# Fitting a nanobody to the strands of a thioesterase

A row of β-strands poses an awkward chemical problem when charged and nonpolar side chains sit close together: a binder has to cover the greasy parts without burying a charge that has no partner. The target here, a PaaI family thioesterase from a Solirubrobacterales bacterium, presents such a surface.

Target sequence: MALVHHELCFGCGRTNLFGLLLELEASRPGGLTGRCFLKQDHQGPERGTAHDGVISAAVSDAMALACGPGAMARELHVELLGTAPVGTFLEIEAELAQGGEPSQPDAGELIQAVATASAEGRLVARARGVYGLPEPG

Starting nanobody: QVQLQESGGGLVQAGGSLRLSCAASGSSVATNIMTWYRQAPGKQREWVATMTRSGKIYYASSVEGRFTLSRDNAKNTVYLQMNSLKPEDTAVYYCNLFDFVADYWGQGTQVTVSS

Co-folded model of the target and the binder:
């Protein structure tokens, strides 16, 4: 089952051709695994490597999908430990805190998640996020 | 309260080996992301190795093939086996536990590799 926010989401949107087109699937309870192809359009300031913001967007989108529909980042911490070449797959693992259900957070409930991203067998990033729904009003 | 204690550092000749230990209390090494960093004098902290929550292990290119990360869940401890040590491996080595809320750091253990 493909997990997606909406058609134009930069991370997972199926019609956003400049986006990441993340392909994620459930792994274990509260967890997602998957990947995205790093395109030439995803380059950062260093020729041939993905932009740090692209790496950050990938892990943030994966953590949000793990938390469930309507989850929005409140805090995002990303440690960049390596670089990822364009023209390769970025591999992602994301997982939410035990006891949370990824598909249906309560309004106002904060959910914590972690993620790692790797490329060609090397760790690129690790991340932590806090997610919730906006308060009505 | 999460606490991490590194041990096993010391002085060793180039080509030698050391095994570093990081004993954790207040949280589990089996269910969190465990990382070793090192910092040589006057340099920025350098990532060395990580074990992810799924159990996958990644190494910095400078240590791959020479260092091995492992864990003992019964002792709540991670180990960094360091073989074929070089003078450039000289640093204070820090254990880090990365959970859903925060980073936790040990106080570090000194590794000195003489030529």

All structures and effects on binding are judgments from computer prediction, and none has been measured. Each mutant is compared with the reference, meaning the best design so far. Residues belong to the nanobody unless marked as the target's.

## Around CDR1 and its neighboring loops

What happens with T35->Y in CDR1 and T52->I in CDR2? The starting design has no reliable placement on the target, so neither threonine has known partners. The mutant ranks lower and also cannot be placed, leaving no contacts to explain the result.

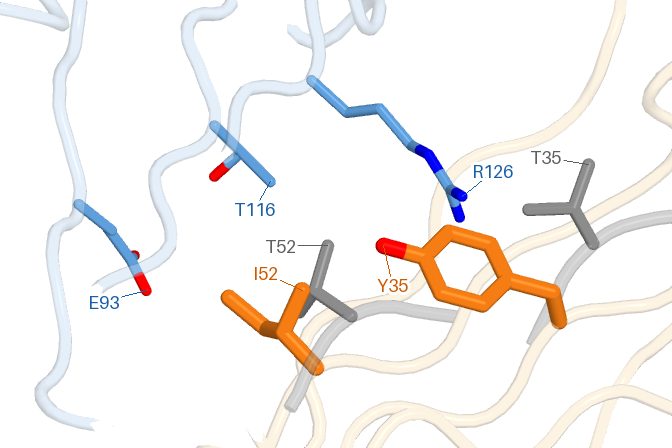
T52->I and T35->Y near target E93, T116 and R126, with old side chains gray, new ones orange and target residues blue. These views use one predicted model apiece and draw its polar contacts as dashes; some don't hold up in repeat predictions, and the text doesn't count them.

How does T35->Q fare alongside F100->M in CDR3, again with the original contacts unknown? It comes out behind in the prediction. Its position is still uncertain, and the start remains the reference.

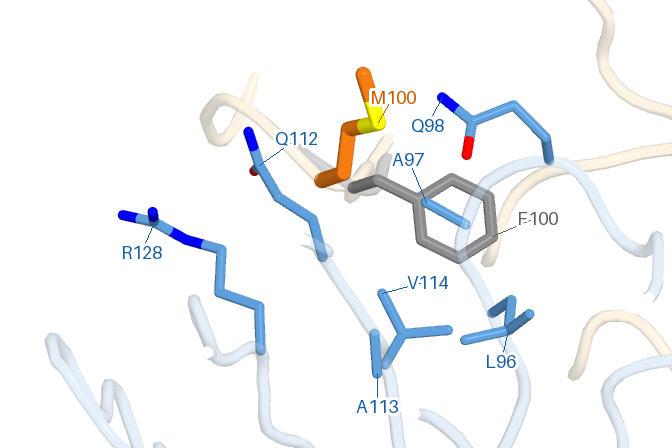
F100->M near target L96, A97, A113 and V114.

What about introducing acids, I33->E in CDR1 and T50->D in CDR2, where no partners are yet known? This mutant ranks far higher and becomes the reference. It adopts a defined pose, with E33 forming a salt bridge to target R126 and D50 resting against target L123. Charge pairing plausibly helps orient the nanobody, though neither swap can be credited alone.

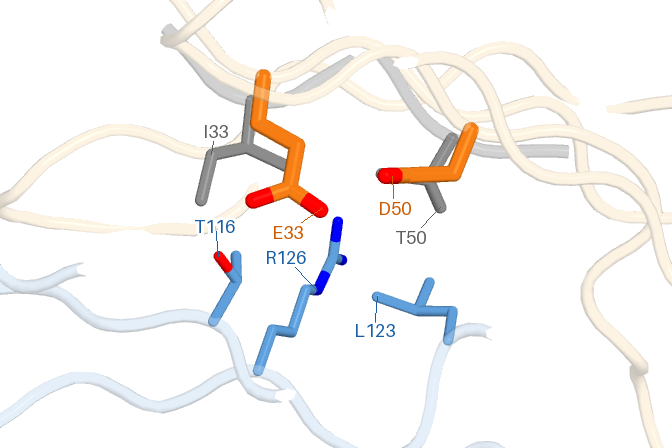
I33->E and T50->D with target T116, L123 and R126.

## CDR2 and CDR3 across the strands

D50 lies against target L123, while V101 in CDR3 only grazes target Q112 and R128. What follows from D50->T with V101->T? The pair is computed to be strongly unfavorable, and the defined pose disappears. Losing the acid is a reasonable suspect, but V101 changes too.

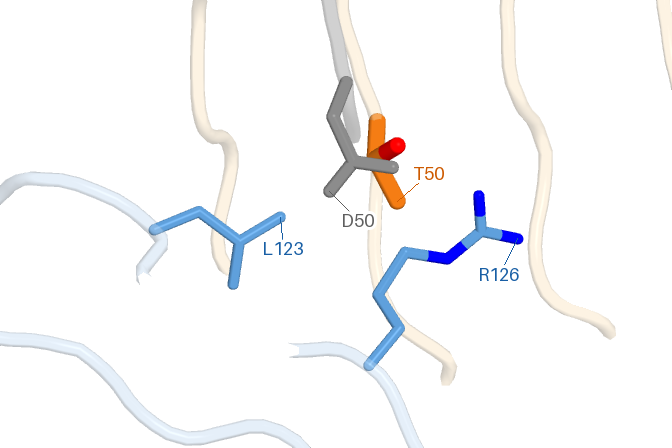
D50->T with target L123 and R126.

Y58 in CDR2 hydrogen-bonds to target S118 and also covers target G121, R122 and L123. What does Y58->E do? It ranks far worse, with no dependable placement. Despite the nearby arginine, this patch probably prefers nonpolar contact to a carboxylate.

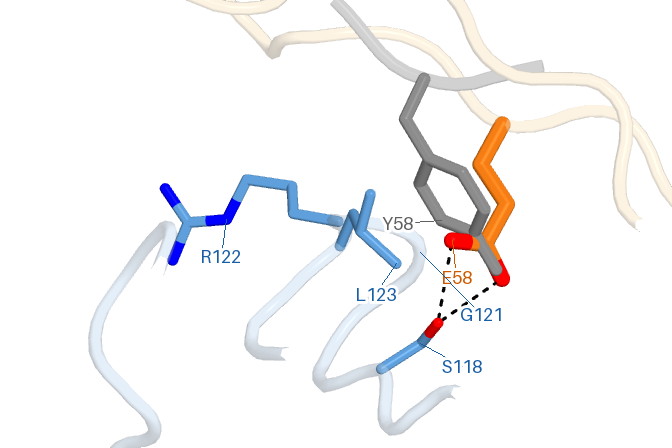
Y58->E with target S118, G121, R122 and L123.

S54, also in CDR2, hydrogen-bonds to target E93. How does S54->I compare? The swap is predicted to impair binding severely, and the pose becomes uncertain. Isoleucine cannot supply that bond, and its branched shape may offer little useful packing in return.

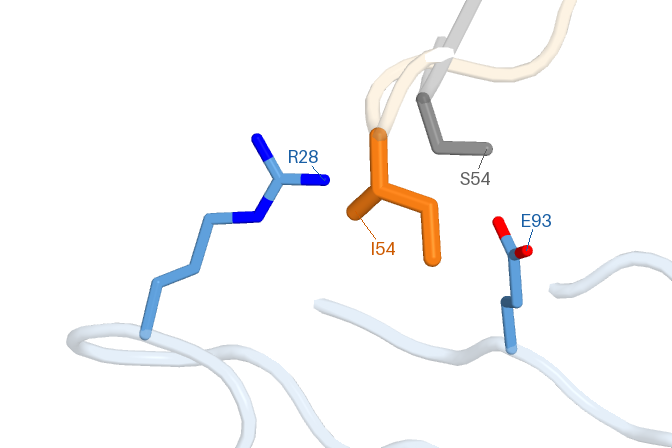
S54->I with target R28 and E93.

In CDR3, F98 lies over target V114, R126, A127 and R128. D103 forms salt bridges with those arginines, although it sits near the like-charged target E79. What is the effect of F98->L with D103->N? The mutant falls far behind and cannot be placed reliably. Any relief of repulsion seems outweighed by losing the ring, the charge pairing or both.

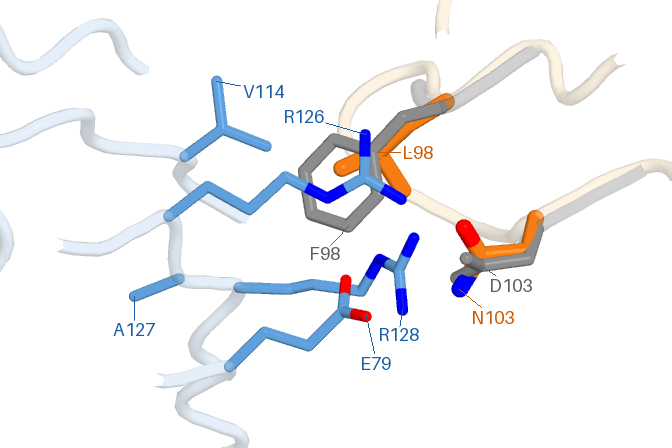
F98->L and D103->N overlaid on the earlier design's pose, with target E79, V114, R126 and R128.

R53 forms a salt bridge with target E95, and A102 has a backbone hydrogen bond with target R128. Where do R53->Q and A102->L leave the design? It ranks much lower, without a settled pose. Glutamine gives up the charge, and leucine may crowd the backbone contact; either could be responsible.

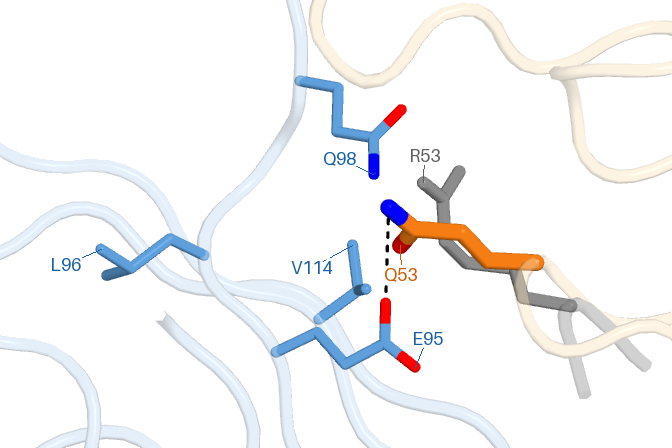
R53->Q with target E95, L96 and V114.

T35 hydrogen-bonds to target R126, part of the patch beneath F98. What if T35->Y is combined with F98->D? The prediction is strongly unfavorable, and no clear pose emerges. Tyrosine may be too bulky here, and aspartate would poorly replace the ring's nonpolar surface. The reference still carries only I33->E and T50->D.

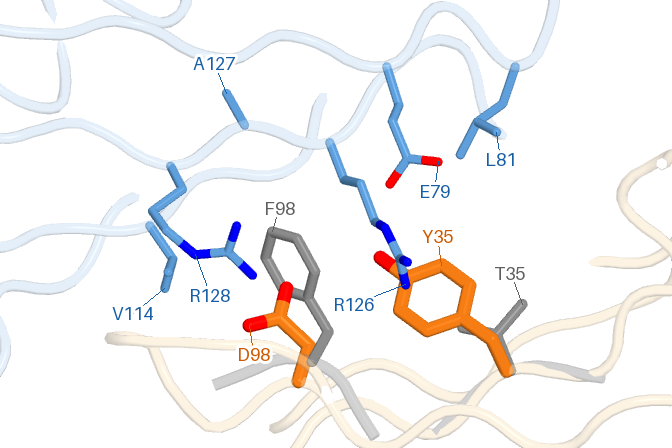
F98->D and T35->Y overlaid on the earlier design's pose, with target E79, V114, R126 and R128.

## Around target E93 and R128

S54 bonds to target E93, while D99 has a backbone hydrogen bond with target R128. How do S54->F and D99->S fare together? They are predicted to improve binding, and both enter the reference.

F54 spreads across target R28, G31, T33, E93, A94 and E95, and S99 keeps the backbone bond. T52 now hydrogen-bonds to target E93, and R53 gains a backbone bond with target R28 and contact with target V114, while W47 leaves target L81. A flat ring may fit this surface where isoleucine does not, though removing the charge at position 99 could also contribute.

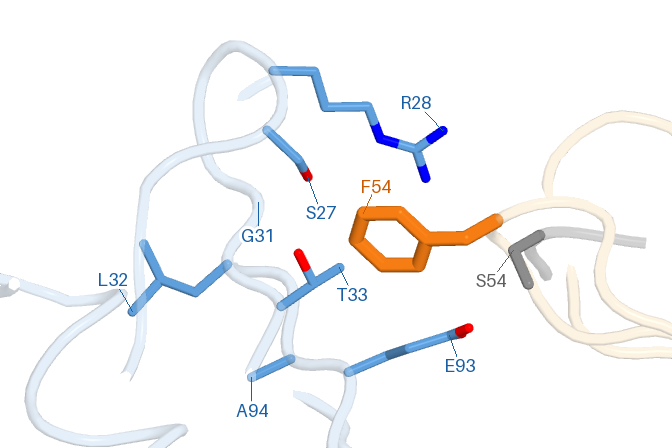
S54->F with target R28, G31, T33, E93 and A94.

With F54 on that patch and F98 over target V114 and R126 to R128, what comes of adding hydroxyls through F54->Y and F98->Y? The mutant ranks worse. Y54 hydrogen-bonds to target S27 and the backbone of target L32 and A94, but no longer covers target G31 or E95. Y98 bonds to the backbone of target R128 and loses target V114. The new bonds may not repay the lost packing and the cost of stripping water from the hydroxyls.

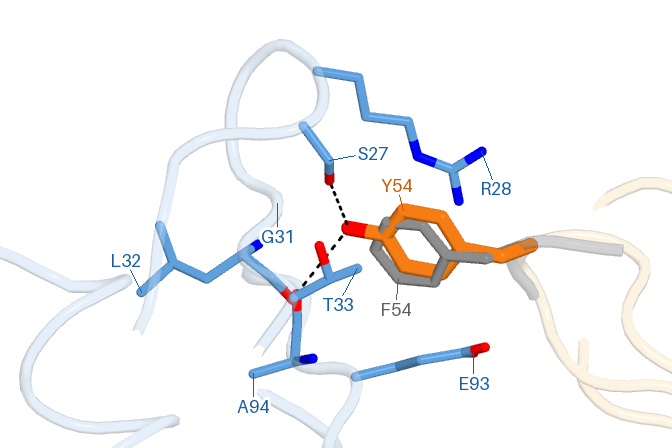
F54->Y with target S27, R28, L32, E93 and A94.

E33 now hydrogen-bonds to target T116, and R53 engages target R28, E95 and V114. What results from E33->Y with R53->Y? The design comes out far behind in the prediction and loses its defined placement. Removing complementary charges, adding bulky rings or both could account for this.

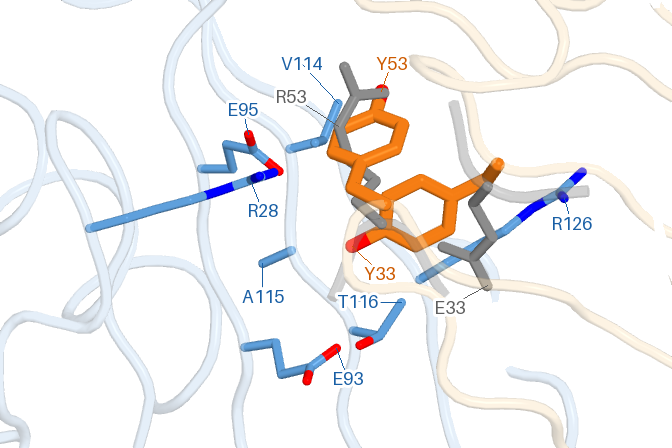
R53->Y and E33->Y with target E95, V114, T116 and R126.

F98 and D103 both meet target R126 and R128, through packing and salt bridges respectively. How does F98->Y with D103->F rank? Far lower, with no trustworthy pose. Because the earlier Y98 mutant stays in place, suspicion falls on losing D103, although that swap is not tested alone.

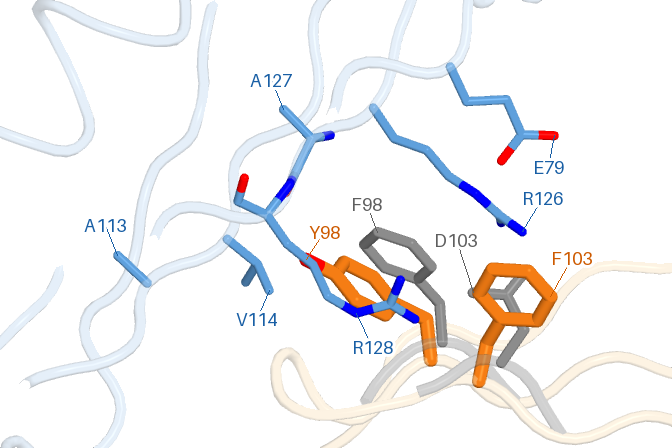
F98->Y and D103->F overlaid on the earlier design's pose, with target E79, V114, R126 and R128.

K56 in CDR2 only brushes target E93, whereas F98 sits against target V114 and R126 to R128. What do K56->R and F98->M bring? Predicted binding is greatly impaired. R56 gains a salt bridge to target E93, and some packing appears elsewhere, but M98 misses target A127, and S99 and A102 lose their backbone bonds with target R128. The rigid phenyl ring may hold CDR3 against the strand better than flexible methionine does.

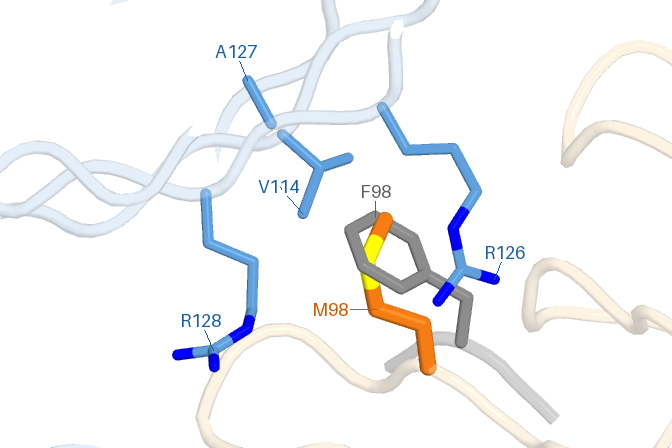
F98->M with target V114, R126, A127 and R128.

## The patch around target L123

D50 still touches target L123, and V101 still skims target Q112 and R128. How do D50->T and V101->T behave in the current reference? Again they rank far worse. This time a pose survives, with both threonines keeping the old contacts and E33 regaining its salt bridge to target R126. F54, however, loses target G31, A94 and E95. The local contacts do not explain the drop, which may reflect a shift of the whole nanobody.

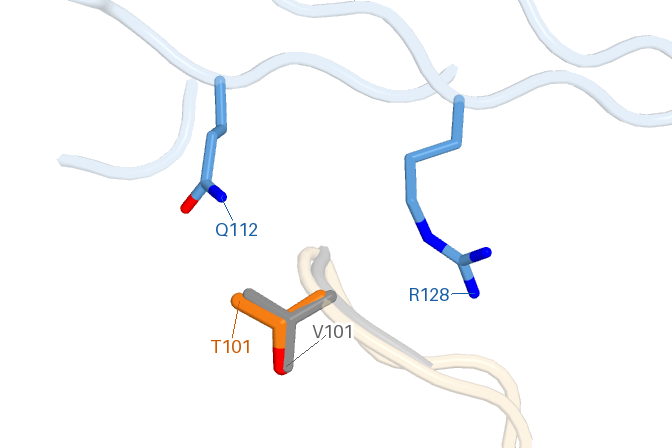
V101->T with target Q112 and R128.

Y58 at this stage hydrogen-bonds to target S118 and touches target G121. What does Y58->V do? It ranks higher and is carried forward. V58 nestles against target G121 and L123, K56 takes over the bond to target S118, Y59 gains a backbone bond with target R122, and E33 rests against target R126. A compact nonpolar residue probably lets its neighbors settle closer while keeping the greasy contact that glutamate would supply poorly.

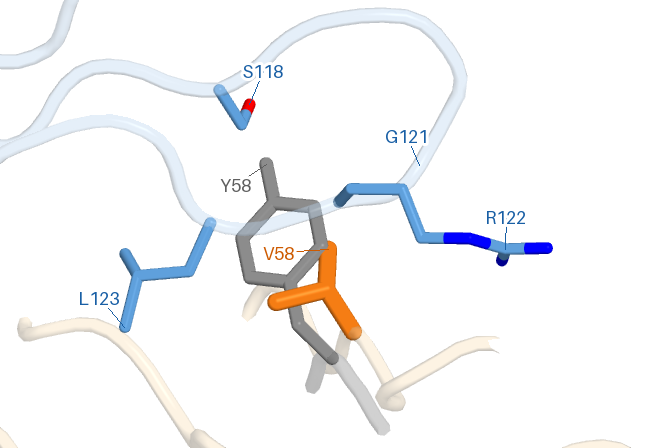
Y58->V with target S118, G121, R122 and L123.

## The rim of the interface

Neither S28 nor A30 in CDR1 touches the target consistently. What follows from S28->T with A30->G? The ranking is essentially unchanged, and the swaps are not kept. The new residues also lack steady contacts, which likely explains the indifference.

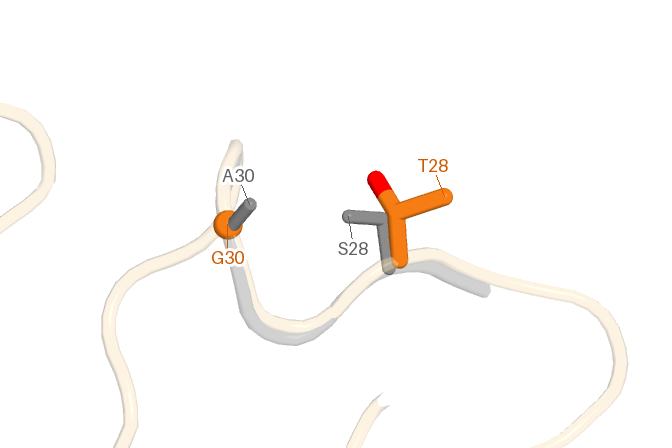
S28->T and A30->G, with no target residue near enough to draw.

And what of S28->T, away from the target, paired with V101->Y, where valine just reaches target Q112 and R128? The mutant comes out about level, so the reference stands. T28 remains free and Y101 leans on target Q112, while F98 loses target A127. The gain and loss may cancel.

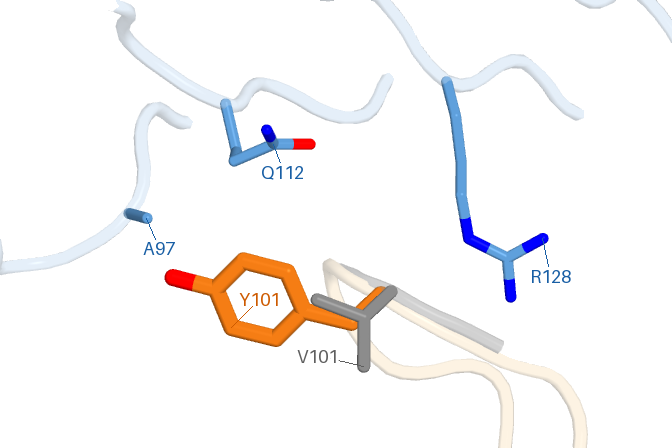
V101->Y with target A97, Q112 and R128.

## The whole interface

The best design carries I33->E, T50->D, S54->F, Y58->V and D99->S. It ranks far above the start and has a confidently predicted interface.

Final sequence: QVQLQESGGGLVQAGGSLRLSCAASGSSVATNEMTWYRQAPGKQREWVADMTRFGKIVYASSVEGRFTLSRDNAKNTVYLQMNSLKPEDTAVYYCNLFSFVADYWGQGTQVTVSS

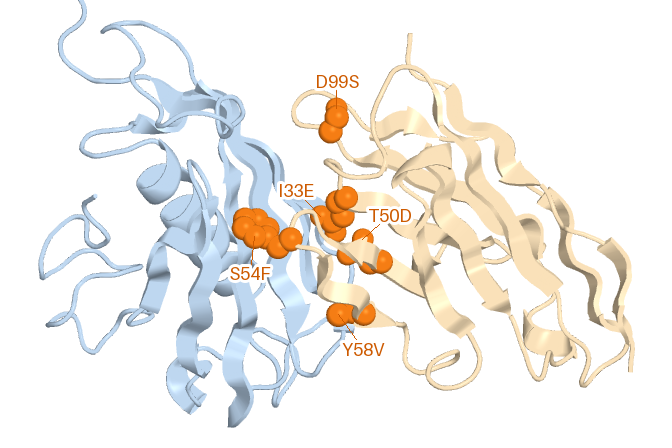
The final complex, with the target pale blue, the nanobody pale orange and side chains that differ from the start as orange spheres.

The predictions favor a binder that surrounds target R126 and R128 with complementary groups. That means acids at positions 33 and 103, hydrogen bonds to target R126 from T35, Y37 and N96, and phenylalanine at 98, with backbone bonds from S99 and A102 securing CDR3. Nearby, F100 covers target E95 to A97, A113 and V114.

In CDR2, they favor T52 bonding to target E93, a positive R53 facing target E95 and a phenyl ring at 54. Beside target L123, they favor aspartate at 50 and a small nonpolar residue at 58, with framework W47 and E64 engaging target R122. Only positions 54 and 58 are tested by single swaps, so the other preferences rest on paired swaps or modelled contacts.

The predictions argue against an acid at 58, isoleucine at 54, removing the paired charges or replacing F98, and they show little to gain from the rim swaps at 28 and 30 or tyrosine at 101. Extra hydrogen bonds or salt bridges are not favored when they come with a loss of packing around F54 or F98.